Side-chain replacements in a minibinder for an ArsR family regulator

The target was an ArsR family transcriptional regulator from Alphaproteobacteria.

Target sequence: MDNDSAIVALGALAQGTRLDAFRLLVRHEPDGLPAGEIAQLLDVPQNTMSSHLGALARAGLIRSERHSRKIIYRADLDRLKALTLFLVKDCCGGRAELCAPLIAELTPCC

Starting minibinder sequence: SNPRIERLAKEYENKVPEMSPKLLINISLILVYYYISHGPFSERTINFIRALIERAKKFDNPLLKEFIKIFKIGIKKHEQ

This is the structural model for those sequences.
Amino acid sequence: MDNDSAIVALGALAQGTRLDAFRLLVRHEPDGLPAGEIAQLLDVPQNTMSSHLGALARAGLIRSERHSRKIIYRADLDRLKALTLFLVKDCCGGRAELCAPLIAELTPCC
Amino acid sequence: SNPRIERLAKEYENKVPEMSPKLLINISLILVYYYISHGPFSERTINFIRALIERAKKFDNPLLKEFIKIFKIGIKKHEQ
């Protein structure tokens, strides 16, 4: 994980529909959801949702798996953990006493 | 609201004017994680985020720019 990859990942979340879709997929772990159901639950046209899911997938935040005629999307929690570890890696080198409580809050999540 | 996030806001809300870019990034990451997993935030936490946005604007930092965008989306949703 590098700085440009982290910027791309955050940029993929910096849009209302993409943020909502990602939140929905996190809540539906480990089963995931097909694109049609995501579009229906968020009240977004399917072609628009497919474009947003593509952007999230290119950023590495979600993965897809083909099941017959369906594509199931899931949040990529390992990638989310890698992003977290990358973003906090330098905290201990600077102000460790300020960062230790924050690092503790992050570890139970991922 | 999440008790851990309320404690974070209470601990850091008076320290925002002196935060470094690294501390801003770490706090912002925690807030995004909890918003994704748990949302919504309380009014105290939203006010804390507003202060973080104003501090983050003082830096030319690409990661902070993305966090500001995410936070503005979350604030707009809270106000609706």

All structures and binding outcomes described here were computed rather than measured in experiments.

Trial 1. E66V+I73F, both in binder helix 4, scored far below the starting design. Binder E66 had rested against target L10 and G11, and binder I73 against target A14, Q15 and G16. The variant could not be placed reliably on the target, so its contacts were unknown, and neither replacement could be blamed alone. Both were dropped.

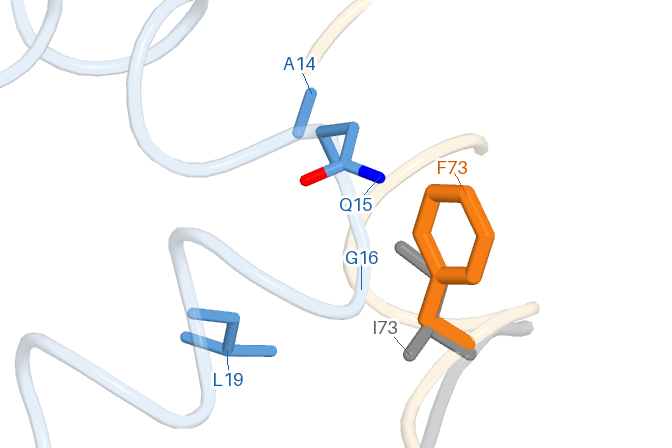
I73F is shown near target A14, Q15, G16 and L19, with the old side chain in gray, the new one in orange and target residues in blue. Here and below, any dashes link polar atoms that lie close in one sampled model; the text counts only contacts that most of the models share.

Trial 2. I73Y alone was predicted to weaken binding. The tyrosine left target A14 and Q15 and lay along G16, L19 and D20, forming a hydrogen bond to D20. Elsewhere, binder N26 lost target V88 and binder I70 lost target L10. In this design the new polar bond may have been too little to offset the lost packing, and isoleucine stayed.

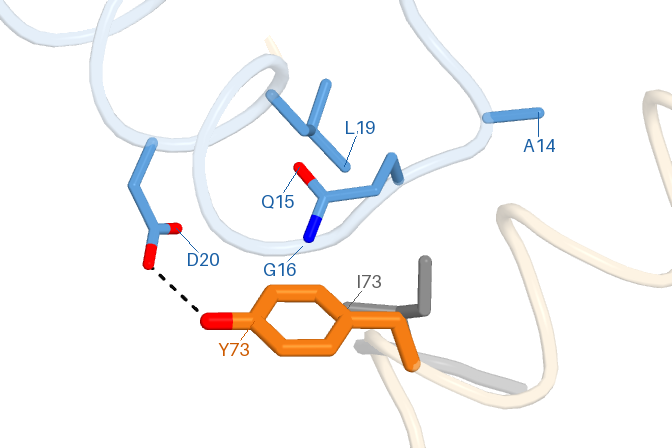
I73Y is shown with target A14, Q15, G16, L19 and D20.

Trial 3. E66Q+I73T made the design much less likely to bind, by the model. Binder Q66 kept target L10 but not G11, and the smaller, more polar T73 only grazed target Q15, G16 and L19. Binder K77 gained a hydrogen bond to the backbone of target G16, but binder N26 and I36 lost target V88 and V26, respectively. Thinner packing was a plausible cause, though the two replacements could not be separated. Neither was kept.

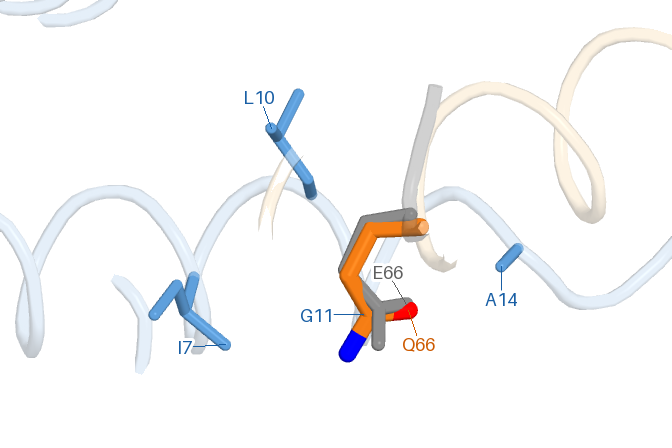
E66Q appears beside target I7, L10, G11 and A14.

Trial 4. I30Y, in binder helix 2, was computed to be strongly unfavorable and was discarded. Both side chains lay against target L102, so the contacts did not explain the drop. One possibility is that a rigid ring with a polar tip fits beside this leucine less well than a compact aliphatic group does.

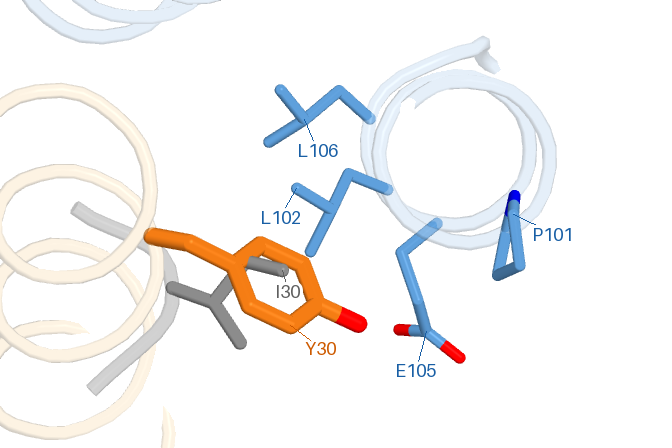
I30Y is drawn with target P101, L102, E105 and L106.

Trial 5. G74I, in binder helix 4, was predicted to strengthen binding greatly. The glycine had made no consistent contact with the target, and the isoleucine only brushed target L19, which seemed too little to account for the gain. Glycine is flexible and tends to destabilize helices, so a hydrophobic side chain may have steadied helix 4 or filled a gap beside it. This variant became the best design so far.

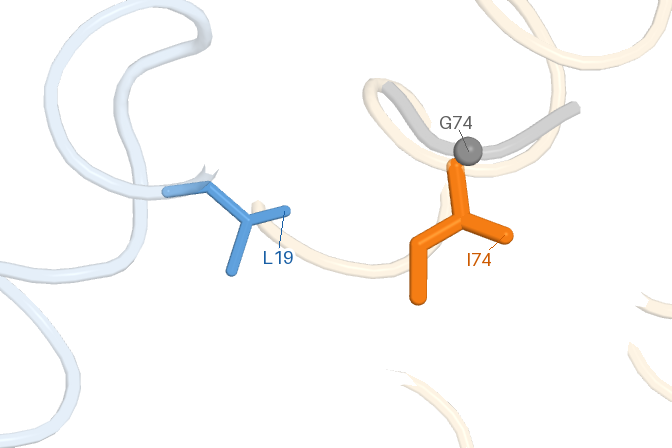
G74I is shown next to target L19.

Trial 6. F67W, also in helix 4, scored far below the best design so far. Tryptophan met target L10 just as phenylalanine had, while binder N26, over in helix 2, lost target C91. That change on another helix suggested that the larger ring disturbed how the binder sat against the target. Phenylalanine was retained.

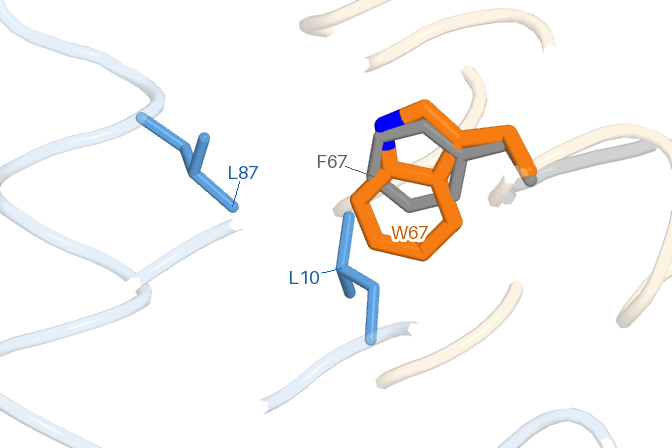
F67W appears with target L10 and L87.

Trial 7. R4Y+L29M, in binder helices 1 and 2, was predicted to improve binding. Position 4 stayed against target P101 but traded a salt bridge with target E105 for a hydrogen bond to the backbone of target L98. The flexible methionine kept the leucine's contacts with target T84 and L87 and also reached L83 and V88. Binder L8 and I25 gained packing against target L98 and L87, respectively, and binder N26 formed a hydrogen bond to the L87 backbone. A closer fit along this largely hydrophobic surface may explain the gain, but neither replacement was tested alone. Both joined G74I in the best design so far.

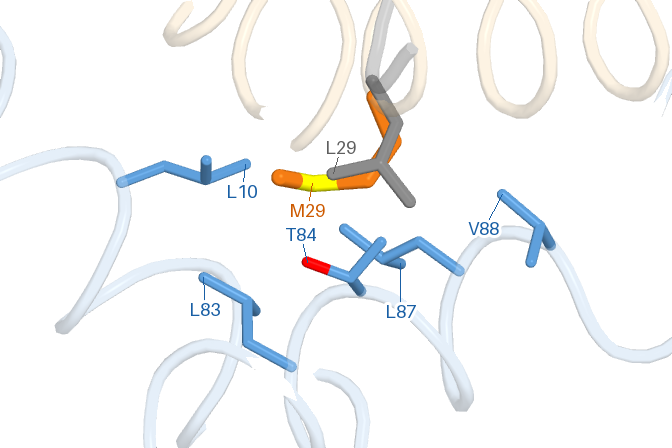
L29M is shown among target L10, L83, T84, L87 and V88.

Trial 8. E66K left predicted binding essentially unchanged. The binder's glutamate had touched target L10, and the lysine reached I7 and G11 as well. These partners are uncharged, and both side chains offer a run of methylene groups for packing, which may be why reversing the charge mattered so little. The replacement was not carried forward.

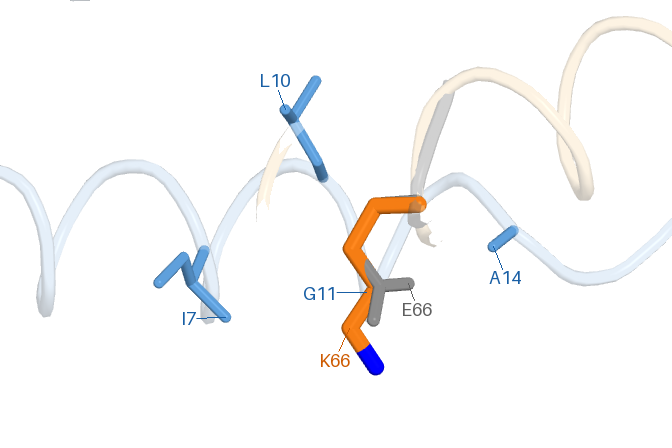
E66K is drawn beside target I7, L10, G11 and A14.

Trial 9. Y33E, in binder helix 2, was predicted to impair binding severely. The tyrosine had nestled among target L80, T84, L102, E105 and L106 and formed a hydrogen bond to E105. With glutamate, the model found no trustworthy arrangement of the complex. Removing a broad ring and putting a negative charge among leucines, near another glutamate, was the likely cause. Tyrosine stayed.

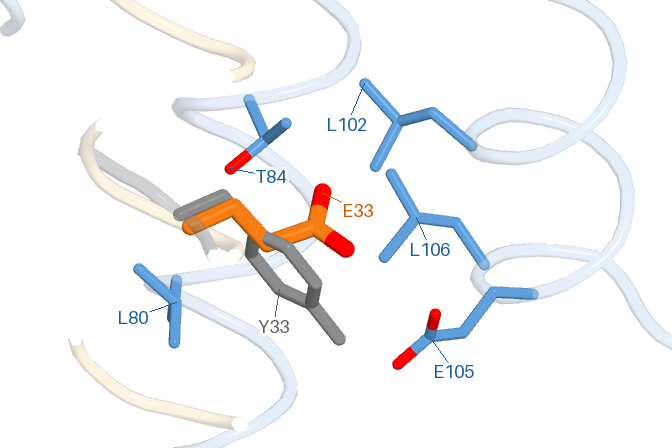
Y33E is laid onto the earlier design's pose, with target L80, T84, L102, E105 and L106.

Trial 10. H38R, in binder helix 2, scored about level with the best design so far. The histidine's hydrogen bond to target E105 became a salt bridge, and a backbone hydrogen bond linked the new residue to target R27. Binder Y34 also gained packing against target E105. Charged pairs must give up favorable contacts with water, which may have cancelled any benefit, and histidine was kept.

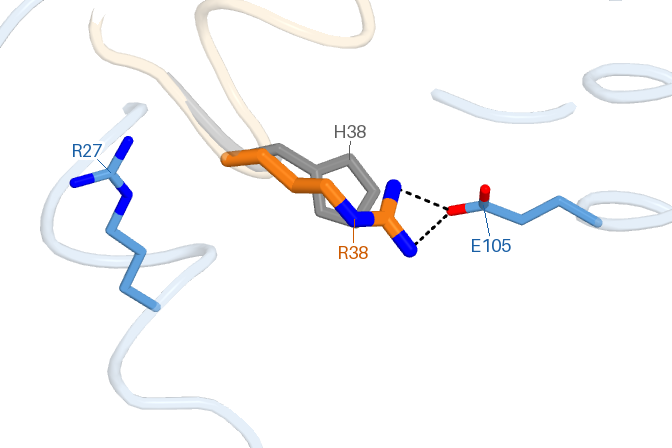
H38R appears with target R27 and E105.

Trial 11. M29I was computed to be roughly neutral and was not adopted. The shorter, branched isoleucine held target T84 and L87 but no longer reached L83 or V88, and binder I30 lost target L102. The methionine's extra reach therefore seemed dispensable in this design.

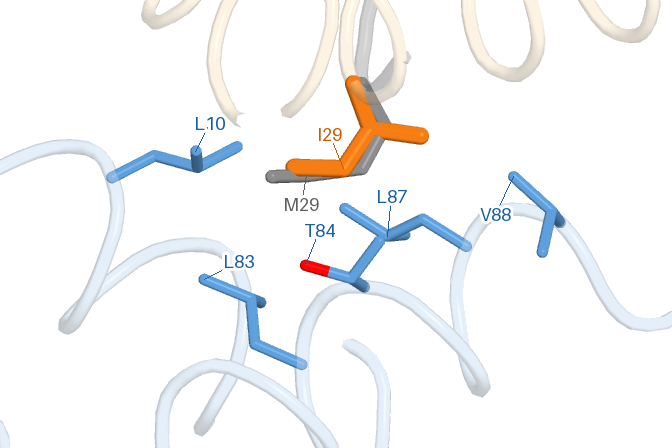
M29I is shown with target L10, L83, T84, L87 and V88.

Trial 12. M29I+Y35T, both in helix 2, left the design about as likely to bind, by the model. This time binder I29 touched target L83, T84 and L87. Binder Y35 had leaned on target L19 and R23, with hydrogen bonds to R23, whereas threonine made only backbone hydrogen bonds, to R23 and R27. Binder I30 and Y34 also lost target L102, and binder I73 lost target L19. Backbone bonding needs no ring, which may explain the tolerance at position 35. The pair was set aside.

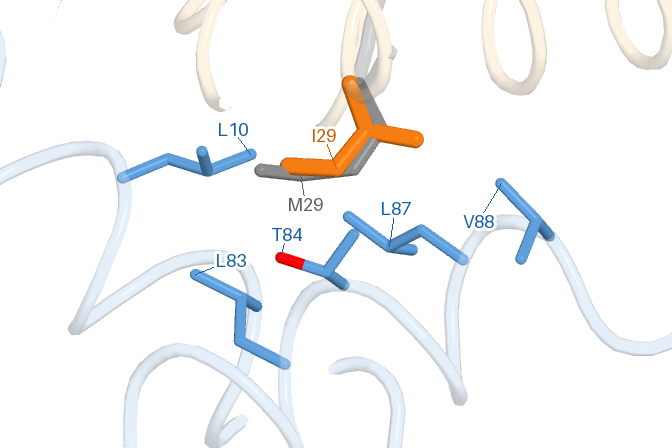
M29I, from M29I+Y35T, is drawn among target L10, L83, T84, L87 and V88.

Trial 13. I73W made no clear difference to predicted binding. Tryptophan gave up target A14 and Q15, lay along G16, L19 and D20, and formed hydrogen bonds to D20 and the G16 backbone. Binder E66 gained target G11, but binder I70 lost target L10 and binder K77 lost its packing against G16 and D20. Tyrosine had scored lower with similar contacts in trial 2, so the replacements adopted since then may have made this position more forgiving. Isoleucine remained.

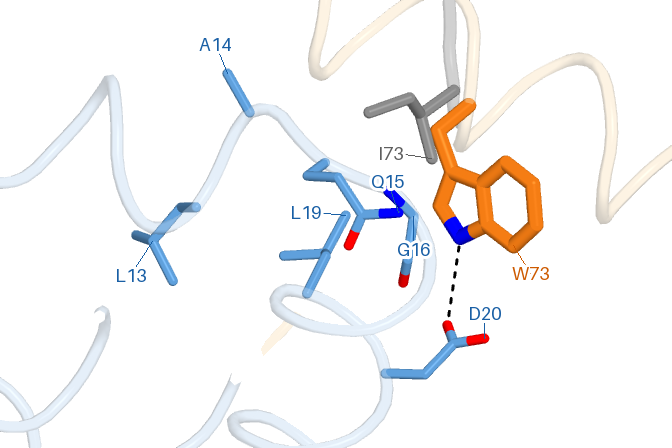
I73W appears beside target L13, A14, Q15, G16, L19 and D20.

Trial 14. Y33F+L63V, in helices 2 and 4, scored on a par with the best design so far. Binder F33 kept all of the tyrosine's packing partners but lacked its hydrogen bond to target E105. Binder V63 kept target I7 while losing A6 and L87, and binder I30 and I36 lost target L102 and L19, respectively. Read alongside Y33E, this suggested that the ring at position 33 mattered more than its hydroxyl. Neither replacement was adopted.

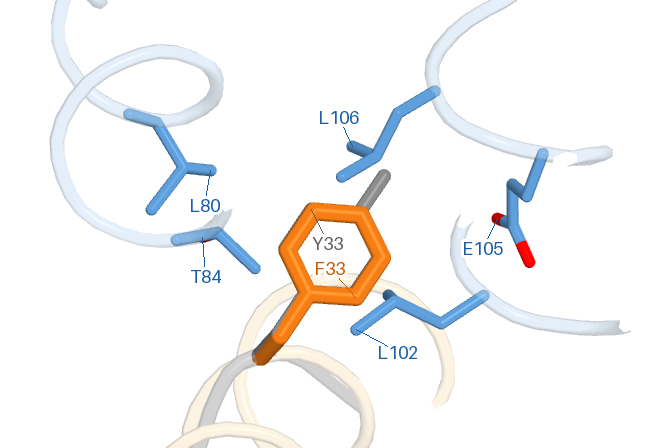
Y33F is shown among target L80, T84, L102, E105 and L106.

Trial 15. M29A was predicted neither to strengthen nor to weaken binding appreciably. Alanine touched only target L87, giving up L83, T84 and V88, and binder I30 again lost target L102. That so small a side chain sufficed hinted that R4Y had contributed to the gain in trial 7, although no variant isolated it. Methionine stayed in place.

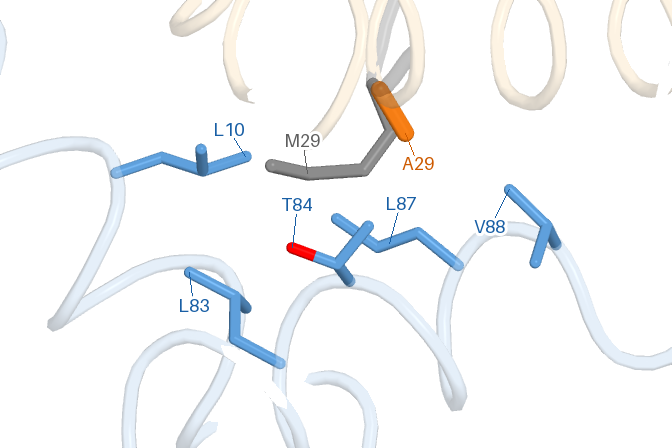
M29A is drawn with target L10, L83, T84, L87 and V88.

Trial 16. N26H+K77R, in helices 2 and 4, was computed to have little net effect. Binder N26 had formed hydrogen bonds to target D90 and the L87 backbone while touching C91; histidine instead rested against V88, D90 and C91. Binder R77 preserved the salt bridge to target D20 and exchanged the lysine's packing for a hydrogen bond to the backbone of target G16. Binder E66 gained target G11. The exchanges appeared to balance, and the pair was not kept.

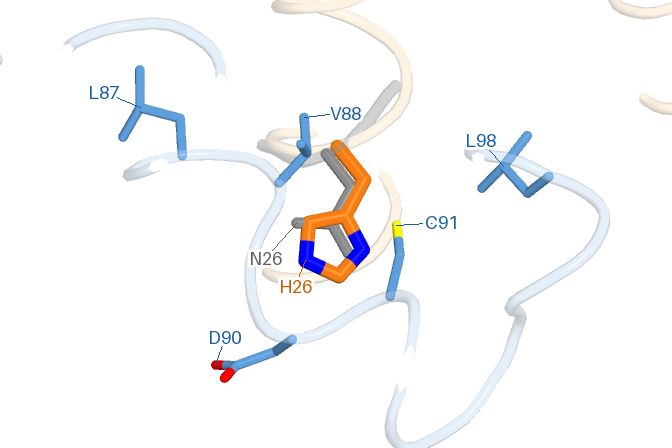
N26H appears near target L87, V88, D90, C91 and L98.

Trial 17. H38R+P40Y scored about the same as the best design so far. Binder R38 again formed a salt bridge with target E105, while position 40, in a binder loop, made no lasting target contact as either proline or tyrosine. Binder E66 gained target G11, but packing was lost between binder Y33 and target E105, and between binder K77 and target G16 and D20. The added ring apparently had nothing to grip, and both replacements were left out.

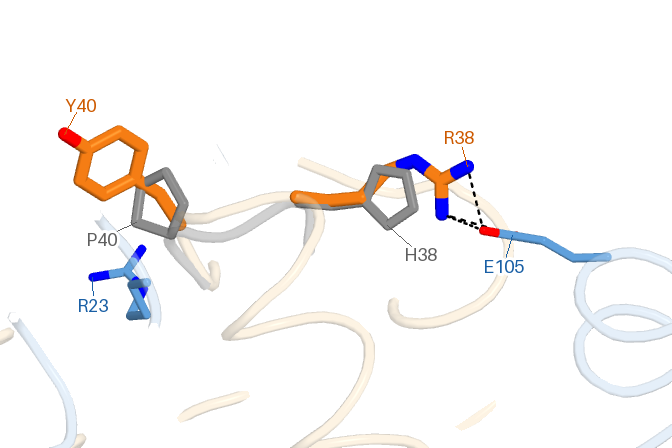
H38R and P40Y are shown with target R23 and E105.

Trial 18. G39E, in the same binder loop, left the modelled likelihood of binding about where it was. The glycine had skimmed target R23 and R27, but glutamate formed no stable contact with either despite its complementary charge. Binder H38 gained packing and hydrogen bonds with target R23, while binder I36 lost target L19 and V26 and binder Y33 lost its packing against target E105. These shifts may have offset one another, and glycine was retained.

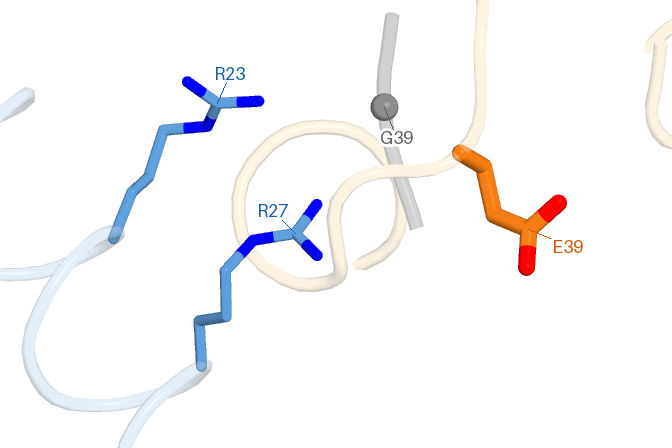
G39E is drawn beside target R23 and R27.

Trial 19. I73R was computed to be about neutral. Arginine kept target G16 and L19, left A14 and Q15, and formed a salt bridge with D20. Binder E66 gained target G11, while binder K77 lost its packing against G16 and D20. Because K77 already paired with that aspartate, another positive charge may have been redundant. The replacement was not taken up.

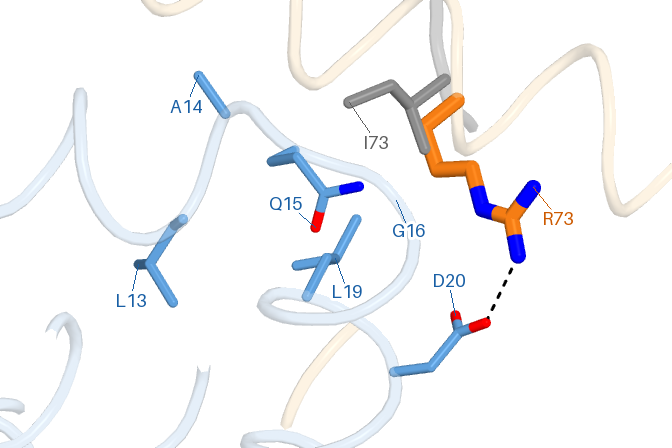
I73R appears with target L13, A14, Q15, G16, L19 and D20.

The best design overall came from trial 7 and carried R4Y+L29M+G74I. It scored far above the starting design, and its interface was predicted with confidence.

Final sequence: SNPYIERLAKEYENKVPEMSPKLLINISMILVYYYISHGPFSERTINFIRALIERAKKFDNPLLKEFIKIFKIIIKKHEQ

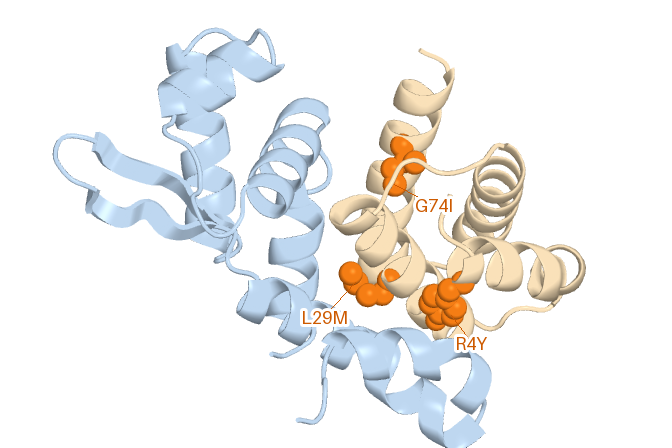
The whole final complex is shown with the target in pale blue, the binder in pale orange and the side chains that differ from the start as orange spheres.

For this target, the predictions favored a mostly hydrophobic face built from binder helices 2 and 4. In helix 2, that meant an aromatic ring at position 33 against target L80, T84, L102 and L106, and a compact isoleucine at 30 beside target L98 and L102. In helix 4, it meant phenylalanine at 67 against target L10 and L87, and isoleucine rather than glycine at 74, the only single replacement to give a large predicted gain. Tyrosine at 4, by target L98 and P101, and methionine at 29 were favored as a pair, although position 29 also accepted smaller nonpolar residues.

Polar links completed the modelled interface, joining binder N26 to target D90, binder Y35 to target R23, binder Y34 and H38 to target E105, and binder K77 to target D20. Added salt bridges and loop replacements brought no clear computed benefit, and nothing tried at 66 or 73 scored above the original residues. The predictions argued against glutamate at 33, bulkier aromatic side chains at 30 and 67, and glycine at 74. They also disfavored I73Y, E66V+I73F and E66Q+I73T, at least in the starting design.